Reading the interface between a minibinder and a SUKH-3 domain

The binder covers a surface made mostly of loops, with help from strands and helices, on a SUKH-3 domain-containing protein from Streptomyces. Charged side chains sit there alongside aromatic rings and exposed backbone. All structures and binding effects here come from computation, and none is measured.

Target sequence: MDQAWIDATATSLRKTGVIEETLRAGGWTPGRRVPTDGWRERLEETGLVRMHEAAEAFLAEFGGLDVWLSGPGITCAKTSFHFDPDKLIGEEDRFAAWSAEIGRALFPIGELDHGRFFLGIDENSEIYLVETWLAAFGPAQDALEKLILGIAPEHIETAG

Starting binder, 64 residues: MEISPRRRRREARKEAFPLAVDEMVARGLAEDTANEPYNPNYIIRQEDERELLRVVDRYLEELL

The binder's first helix lies along the target's K87 to R94 and D113 to F118. A long binder loop runs past the target's S70 to T79 and W133, and the second helix meets W68 and H114. Throughout, residues numbered up to 64 are the binder's and higher numbers are the target's. Each mutant is compared with the parent, the best design so far, which changes only when a mutant improves on it.

If F17K and P37M are made, would you call the result a stronger or weaker binder? Prediction: Much weaker. In the first helix, F17 rests against the target's D113 and R116. Lysine trades that packing for a salt bridge and a backbone hydrogen bond to D113, while loop position 37 loses its faint touch on the target. The new charge pair may be poor compensation for the ring.

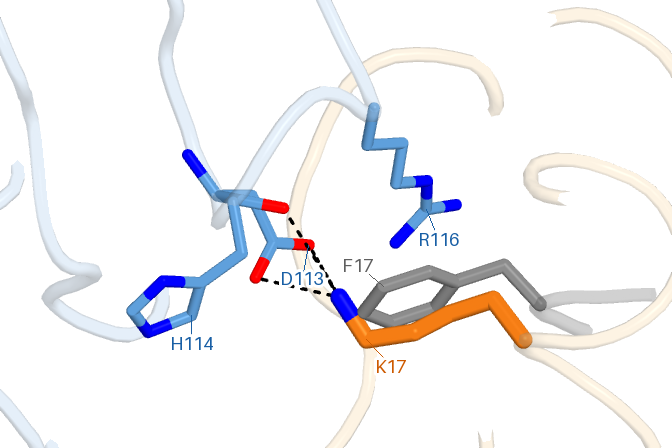
F17K beside the target's D113, H114 and R116, with the old side chain gray, the new one orange and target residues blue. The close-ups each come from a single predicted structure, whose polar contacts are dashed; the description keeps to bonds found in a majority of the models.

How would you describe the impact of R10L and E11L on binding? Prediction: Strongly negative, most likely. R10 hydrogen-bonds to the backbone of the target's K87 and I89, pairs with E91 and packs against F118, while E11 pairs with R94. Leucines can form none of these polar links, and L10 only leans on E91, which plausibly explains the loss.

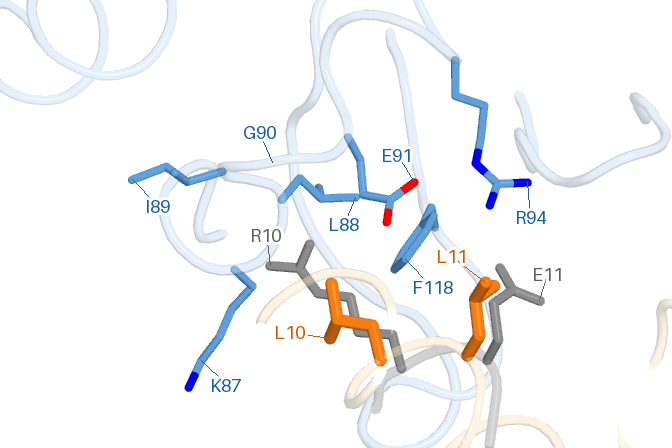
R10L and E11L with the target's K87 to E91, R94 and F118.

Would the Y42S, L53T mutant be a stronger or a weaker candidate for binding the target? Prediction: Far weaker, it seems. Y42 in the loop both packs on and hydrogen-bonds to the target's D113, and L53 in the second helix covers H114. Both replacements are smaller and polar, but the mutant cannot be placed reliably, so its contacts are unknown.

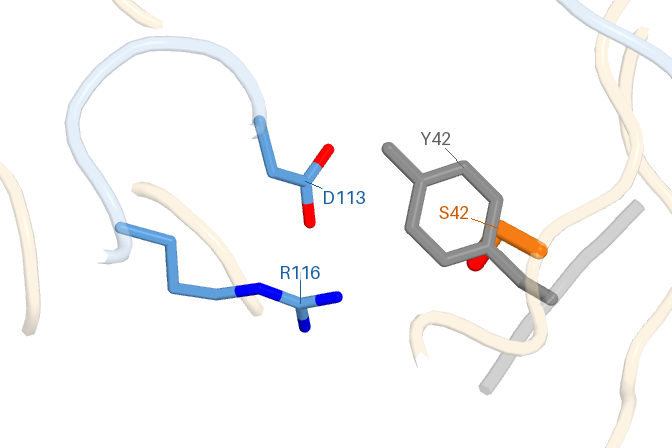
Y42S near the target's D113 and R116.

How is the thermodynamic favourability of binding affected by R7F, R10N and P40R? Prediction: It goes down. F7 gives up salt bridges to the target's E91 and D93, and N10 bonds to E91 but loses the backbone links. In the loop, R40 gains a salt bridge to D113 and bonds to the backbone of L69 and K78. Those gains apparently fail to cover the losses in the helix.

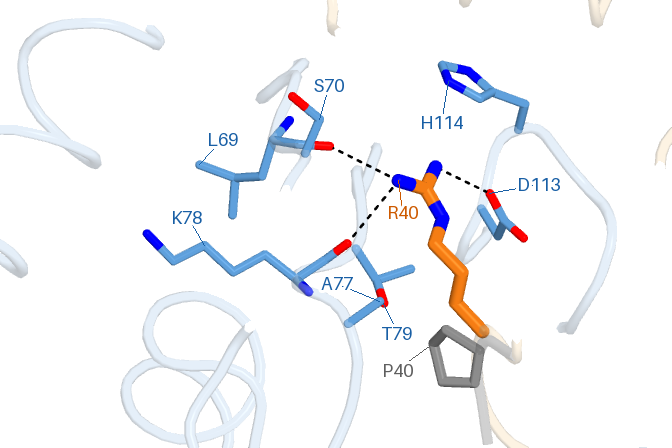
P40R among the target's L69, S70, A77 to T79, D113 and H114.

With R10Q, R13K and I43L, would you call the result a stronger or weaker binder? Prediction: Weaker. K13 preserves the bond to the target's H114 backbone, and L43 adds A77 to its packing on G71 and P72. Q10 retains only the F118 contact, making the loss of arginine's charge and hydrogen bonds the likeliest cause.

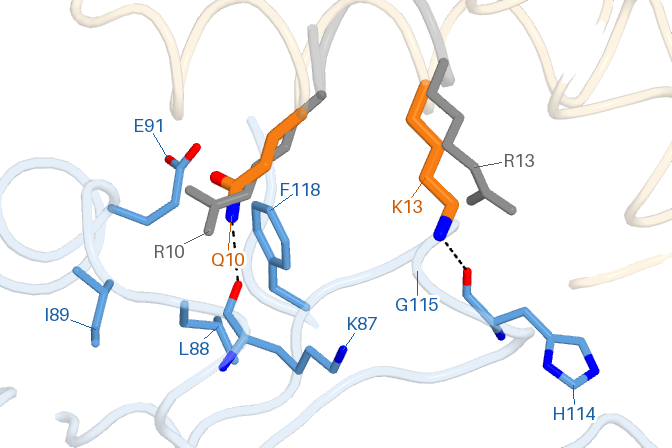
R10Q and R13K with the target's K87 to I89, E91, H114, G115 and F118.

How would you describe the impact of N41F and I43F? Prediction: Negative, most likely. F41 cannot replace asparagine's hydrogen bond to the target's R116, although the backbone of P40 picks one up. F43 shifts from G71 toward C76 and A77, and I44 loses its backbone bond to S70. Two bulky rings may unsettle this loop.

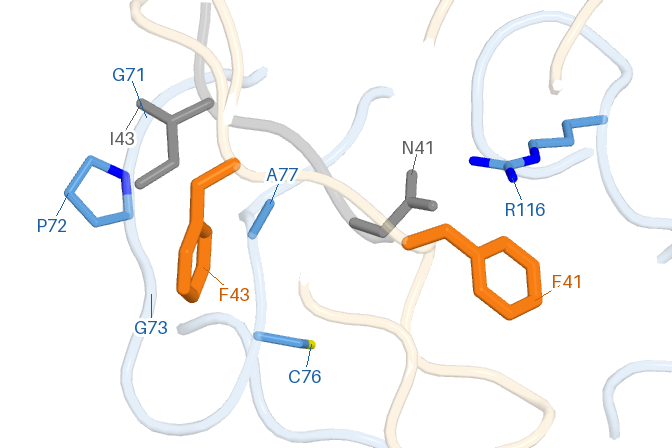
I43F and N41F beside the target's G71 to G73, C76, A77 and R116.

Would the R13Y, I43L, R45E mutant be a stronger or a weaker candidate? Prediction: Neither; it seems equivalent. Y13 keeps the backbone bond to the target's H114 and lays its ring on H114 and G115, while L43 again reaches A77. Position 45 only grazes S70 with either charge. The added packing brings no evident net gain, and the parent stays.

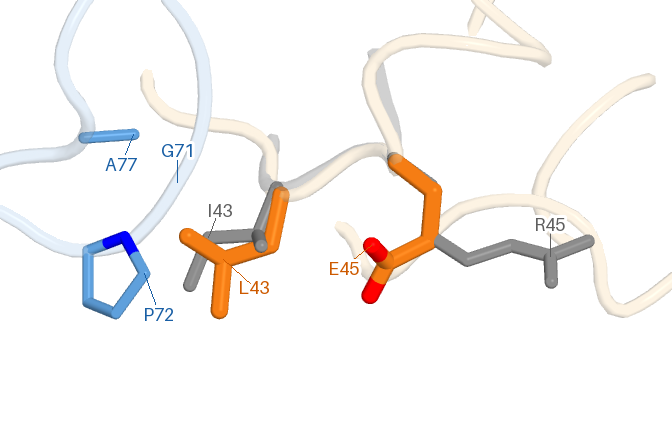
I43L and R45E with the target's G71, P72 and A77.

How is the favourability of binding affected by R7H and N39M? Prediction: It goes down. Histidine, shorter and mostly uncharged, swaps the salt bridges to the target's E91 and D93 for a hydrogen bond to E91, and neighbouring R6 lets go of I89. M39 adds packing on A152, seemingly too little to compensate.

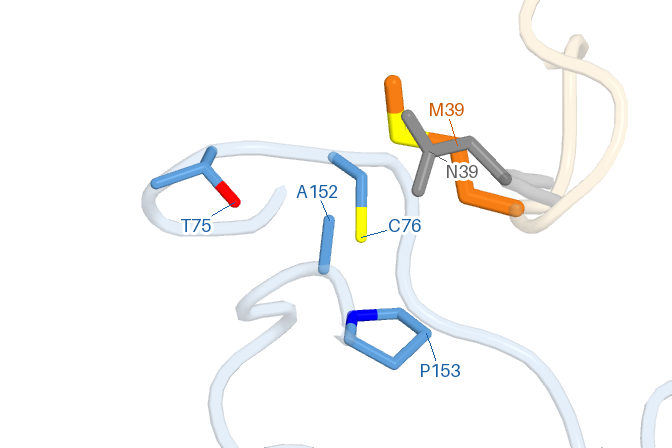
N39M near the target's T75, C76, A152 and P153.

If R6K, D32A and Y38M are made, is the result a stronger or weaker binder? Prediction: Stronger. K6 largely releases the target's I89, position 32 has no lasting contact either way, and flexible M38 packs on W133 and H155 as tyrosine does. Elsewhere, N35 engages T75 and C76, and F17 reaches H114, though E49 loses its bond there. The gain may be indirect, and no single substitution can claim it. This mutant becomes the parent.

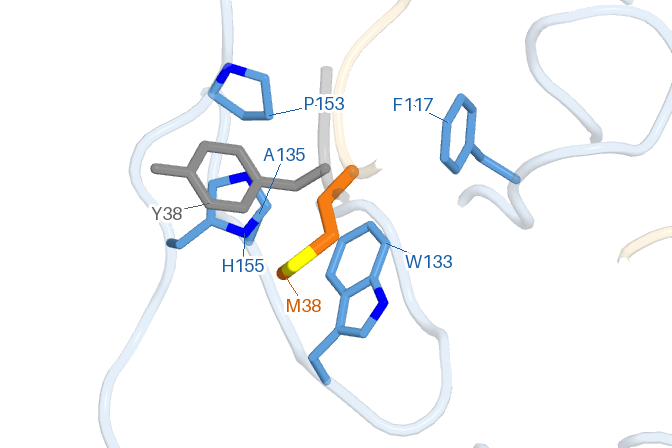
Y38M with the target's F117, W133, A135, P153 and H155.

How would you describe the impact of R7F and N35S? Prediction: Strongly negative, most likely. F7 merely packs on the target's E91, where arginine pairs with both E91 and D93. S35 drops the loop's contacts with T75 and C76. Either could matter, though an uncharged ring looks a poor match for two acids.

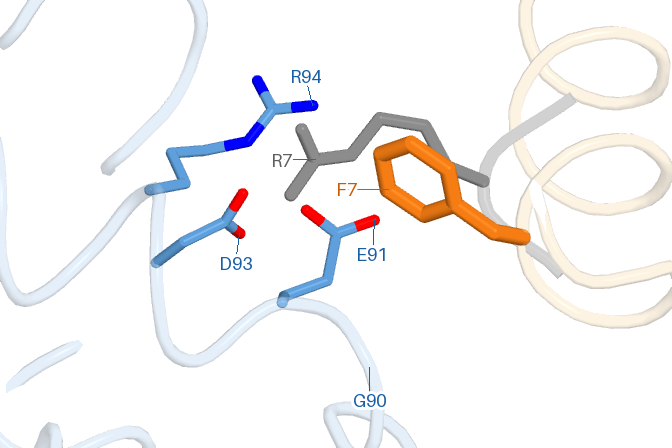
R7F facing the target's G90, E91, D93 and R94.

Would the R13Y, F17K mutant be a stronger or a weaker candidate? Prediction: Far weaker, it seems. Y13 spreads over the target's H114 to R116, while K17 again exchanges ring packing for polar links to D113. K14 and N35 also lose backbone bonds to the target. Since R13Y is tolerated in an earlier mutant and both F17K mutants fare badly, suspicion falls on the lysine.

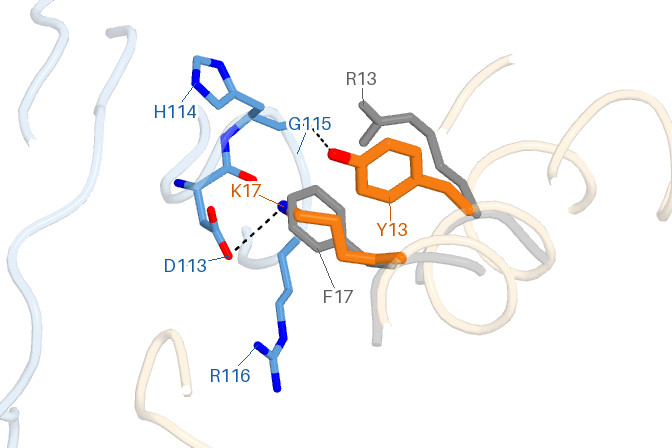
R13Y and F17K along the target's D113 to R116.

How is the favourability of binding affected by R13L and F17Y? Prediction: It goes down sharply. L13 touches the target's G115 but cannot bond to the H114 backbone. Y17 keeps the ring packing and adds a bond to the D113 backbone, yet K14 and P40 lose theirs to G115 and A77. Position 13 may need a hydrogen-bond donor.

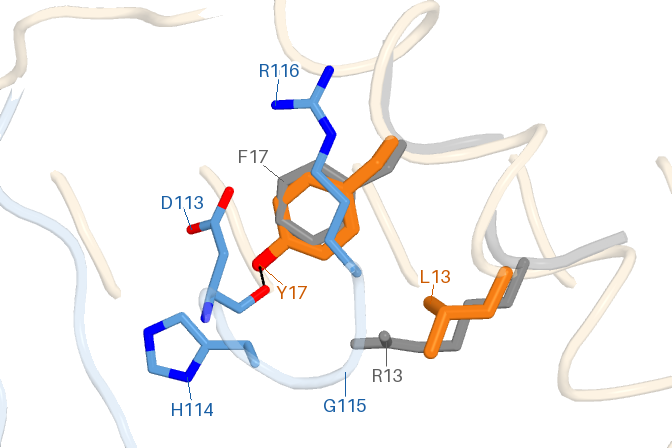
F17Y and R13L against the target's D113 to R116.

With F17Y, I43V and R50Q, would you call the result a stronger or weaker binder? Prediction: Weaker. Y17 adds hydrogen bonding to the target's D113, and V43 still packs on G71 and P72. Q50, however, mostly leaves W68, an aromatic surface well suited to arginine's flat, charged tip, and N35 loses T75 and C76. These losses may outweigh the extra bonding.

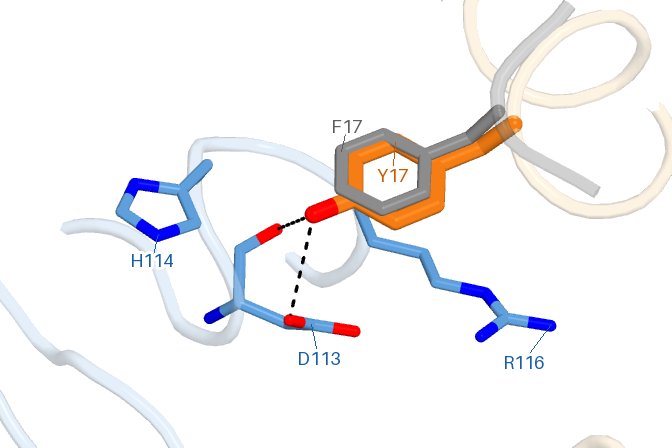
F17Y with the target's D113, H114 and R116.

How would you describe the impact of M38R, P40L and I43V? Prediction: Strongly negative, most likely. R38 keeps its packing and adds a hydrogen bond to the target's H155, and V43 holds the same contacts as isoleucine. L40 reaches L112 and F117 but loses the backbone bond with A77. A larger side chain there may displace the loop, though the contacts do not clearly explain so large a drop.

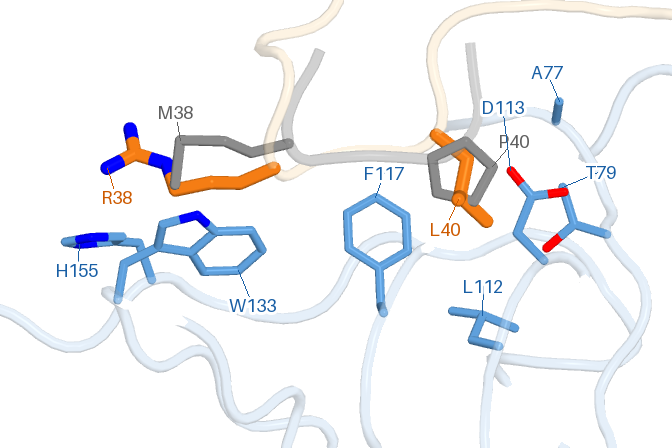
P40L and M38R amid the target's A77, T79, L112, D113, F117, W133 and H155.

Would the E11Q, M38I mutant be a stronger or a weaker candidate? Prediction: Weaker, it seems. Neutral Q11 gives up the salt bridge to the target's R94. Branched I38 still packs on W133 and H155, while N35 loses its bond to T75. The missing charge pair is a reasonable suspect, as is a subtle shift in the loop.

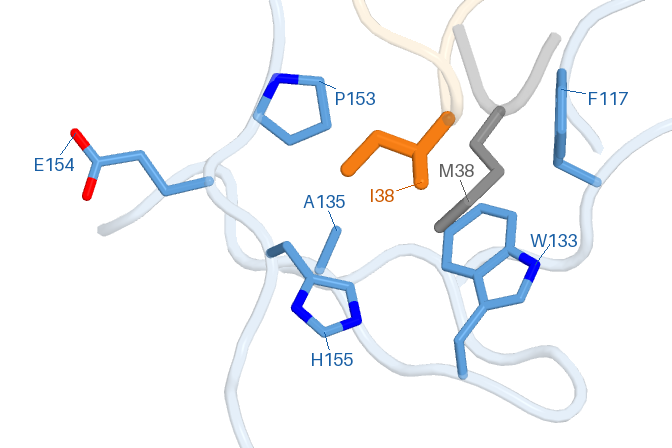
M38I beside the target's F117, W133, A135 and P153 to H155.

How is the favourability of binding affected by R7K, R13Y and E49I? Prediction: It goes up. K7 keeps the salt bridge to the target's D93, packs on E91 rather than pairing with it, and avoids arginine's close approach to the like-charged R94. Y13 again both bonds to and covers H114. In the second helix, I49 trades a hydrogen bond to S80 for packing on H114 as well as W68. Less repulsion and better cover of H114 could both contribute. All three substitutions pass into the new parent.

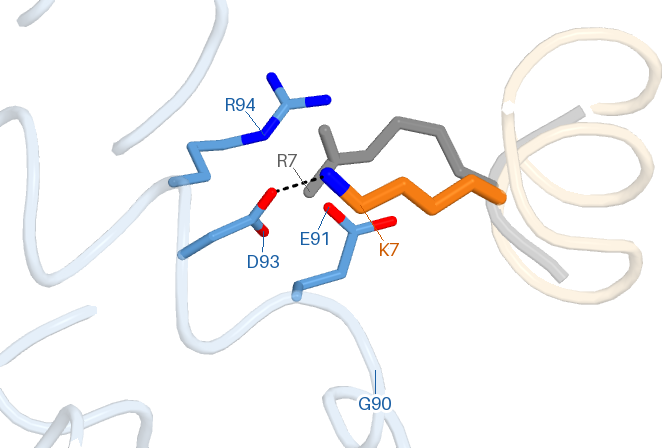
R7K with the target's G90, E91, D93 and R94.

If K7N, F17W and Q46V are made, is the result a stronger or weaker binder? Prediction: Much weaker. N7 loses the target's E91 and D93, and R10 slips from its backbone partners K87 and I89 toward the like-charged R94. W17 packs on the same residues as phenylalanine. V46, in the second helix, loses glutamine's hydrogen bonding to W68 and S70. Polar anchors appear to give way on both helices.

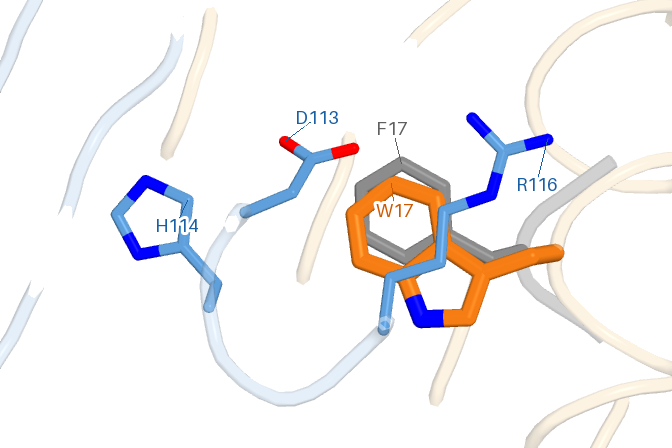
F17W near the target's D113, H114 and R116.

How would you describe the impact of N35S and P40G? Prediction: Positive, most likely. Position 35 only brushes the target before and after. G40 gives up proline's packing on the target's T79 and D113 and forms a backbone-to-backbone hydrogen bond with A77, while N39 moves from C76 onto L112, F117 and L129. Glycine's flexibility may let the loop settle there, though its effect is not isolated. Both substitutions are kept.

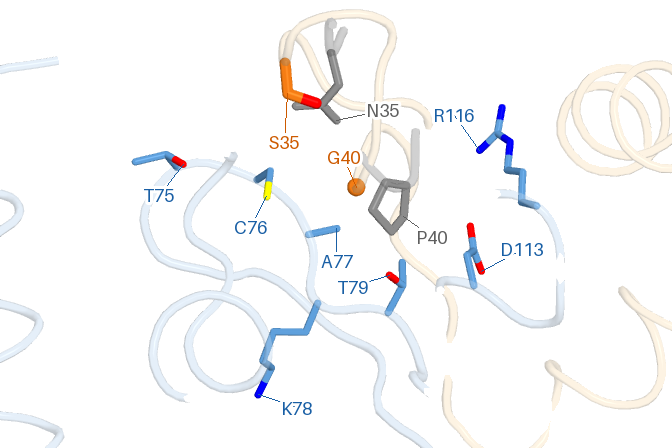
P40G and N35S with the target's T75 to T79, D113 and R116.

This mutant is the best design overall, predicted to bind far better than the start, with a confidently modelled interface. It carries R6K, R7K, R13Y, D32A, N35S, Y38M, P40G and E49I.

Final binder: MEISPKKRRREAYKEAFPLAVDEMVARGLAEATASEPMNGNYIIRQEDIRELLRVVDRYLEELL

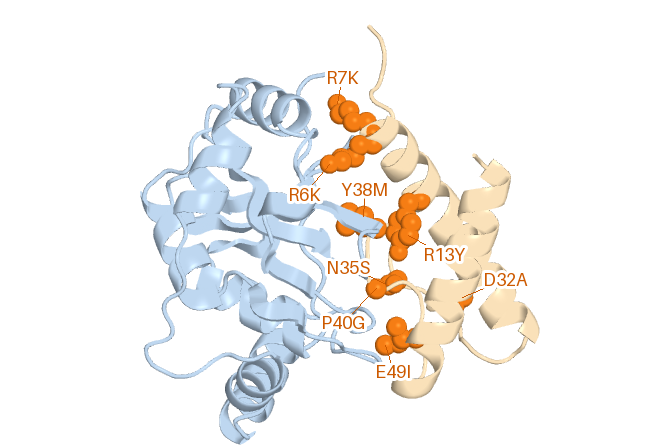
The whole final complex, with the target pale blue, the binder pale orange and side chains that differ from the start as orange spheres.

What does this target want? Substitutions always come in groups here, so each preference is an inference. On the binder's first helix, the predictions favor a positive charge at 7 for the target's D93, arginine at 10 for E91 and the nearby backbone, and glutamate at 11 for R94. They favor a hydrogen-bond donor at 13, such as tyrosine, and phenylalanine at 17 against D113 and R116. K14, never varied, pairs with the target's E131.

In the binder's loop, they favor methionine at 38, glycine at 40, N41 and Y42 bonding to the target's R116 and D113, and an aliphatic side chain at 43. On the second helix, they favor Q46 for hydrogen bonds around the target's S70, with I49, R50 and L53 covering W68 and H114.

The predictions argue against neutralizing positions 7, 10 or 11, replacing F17, or adding bulk at 40 and 41. Even a new salt bridge or hydrogen bond can accompany weaker predicted binding, so weigh each one against the contacts it displaces.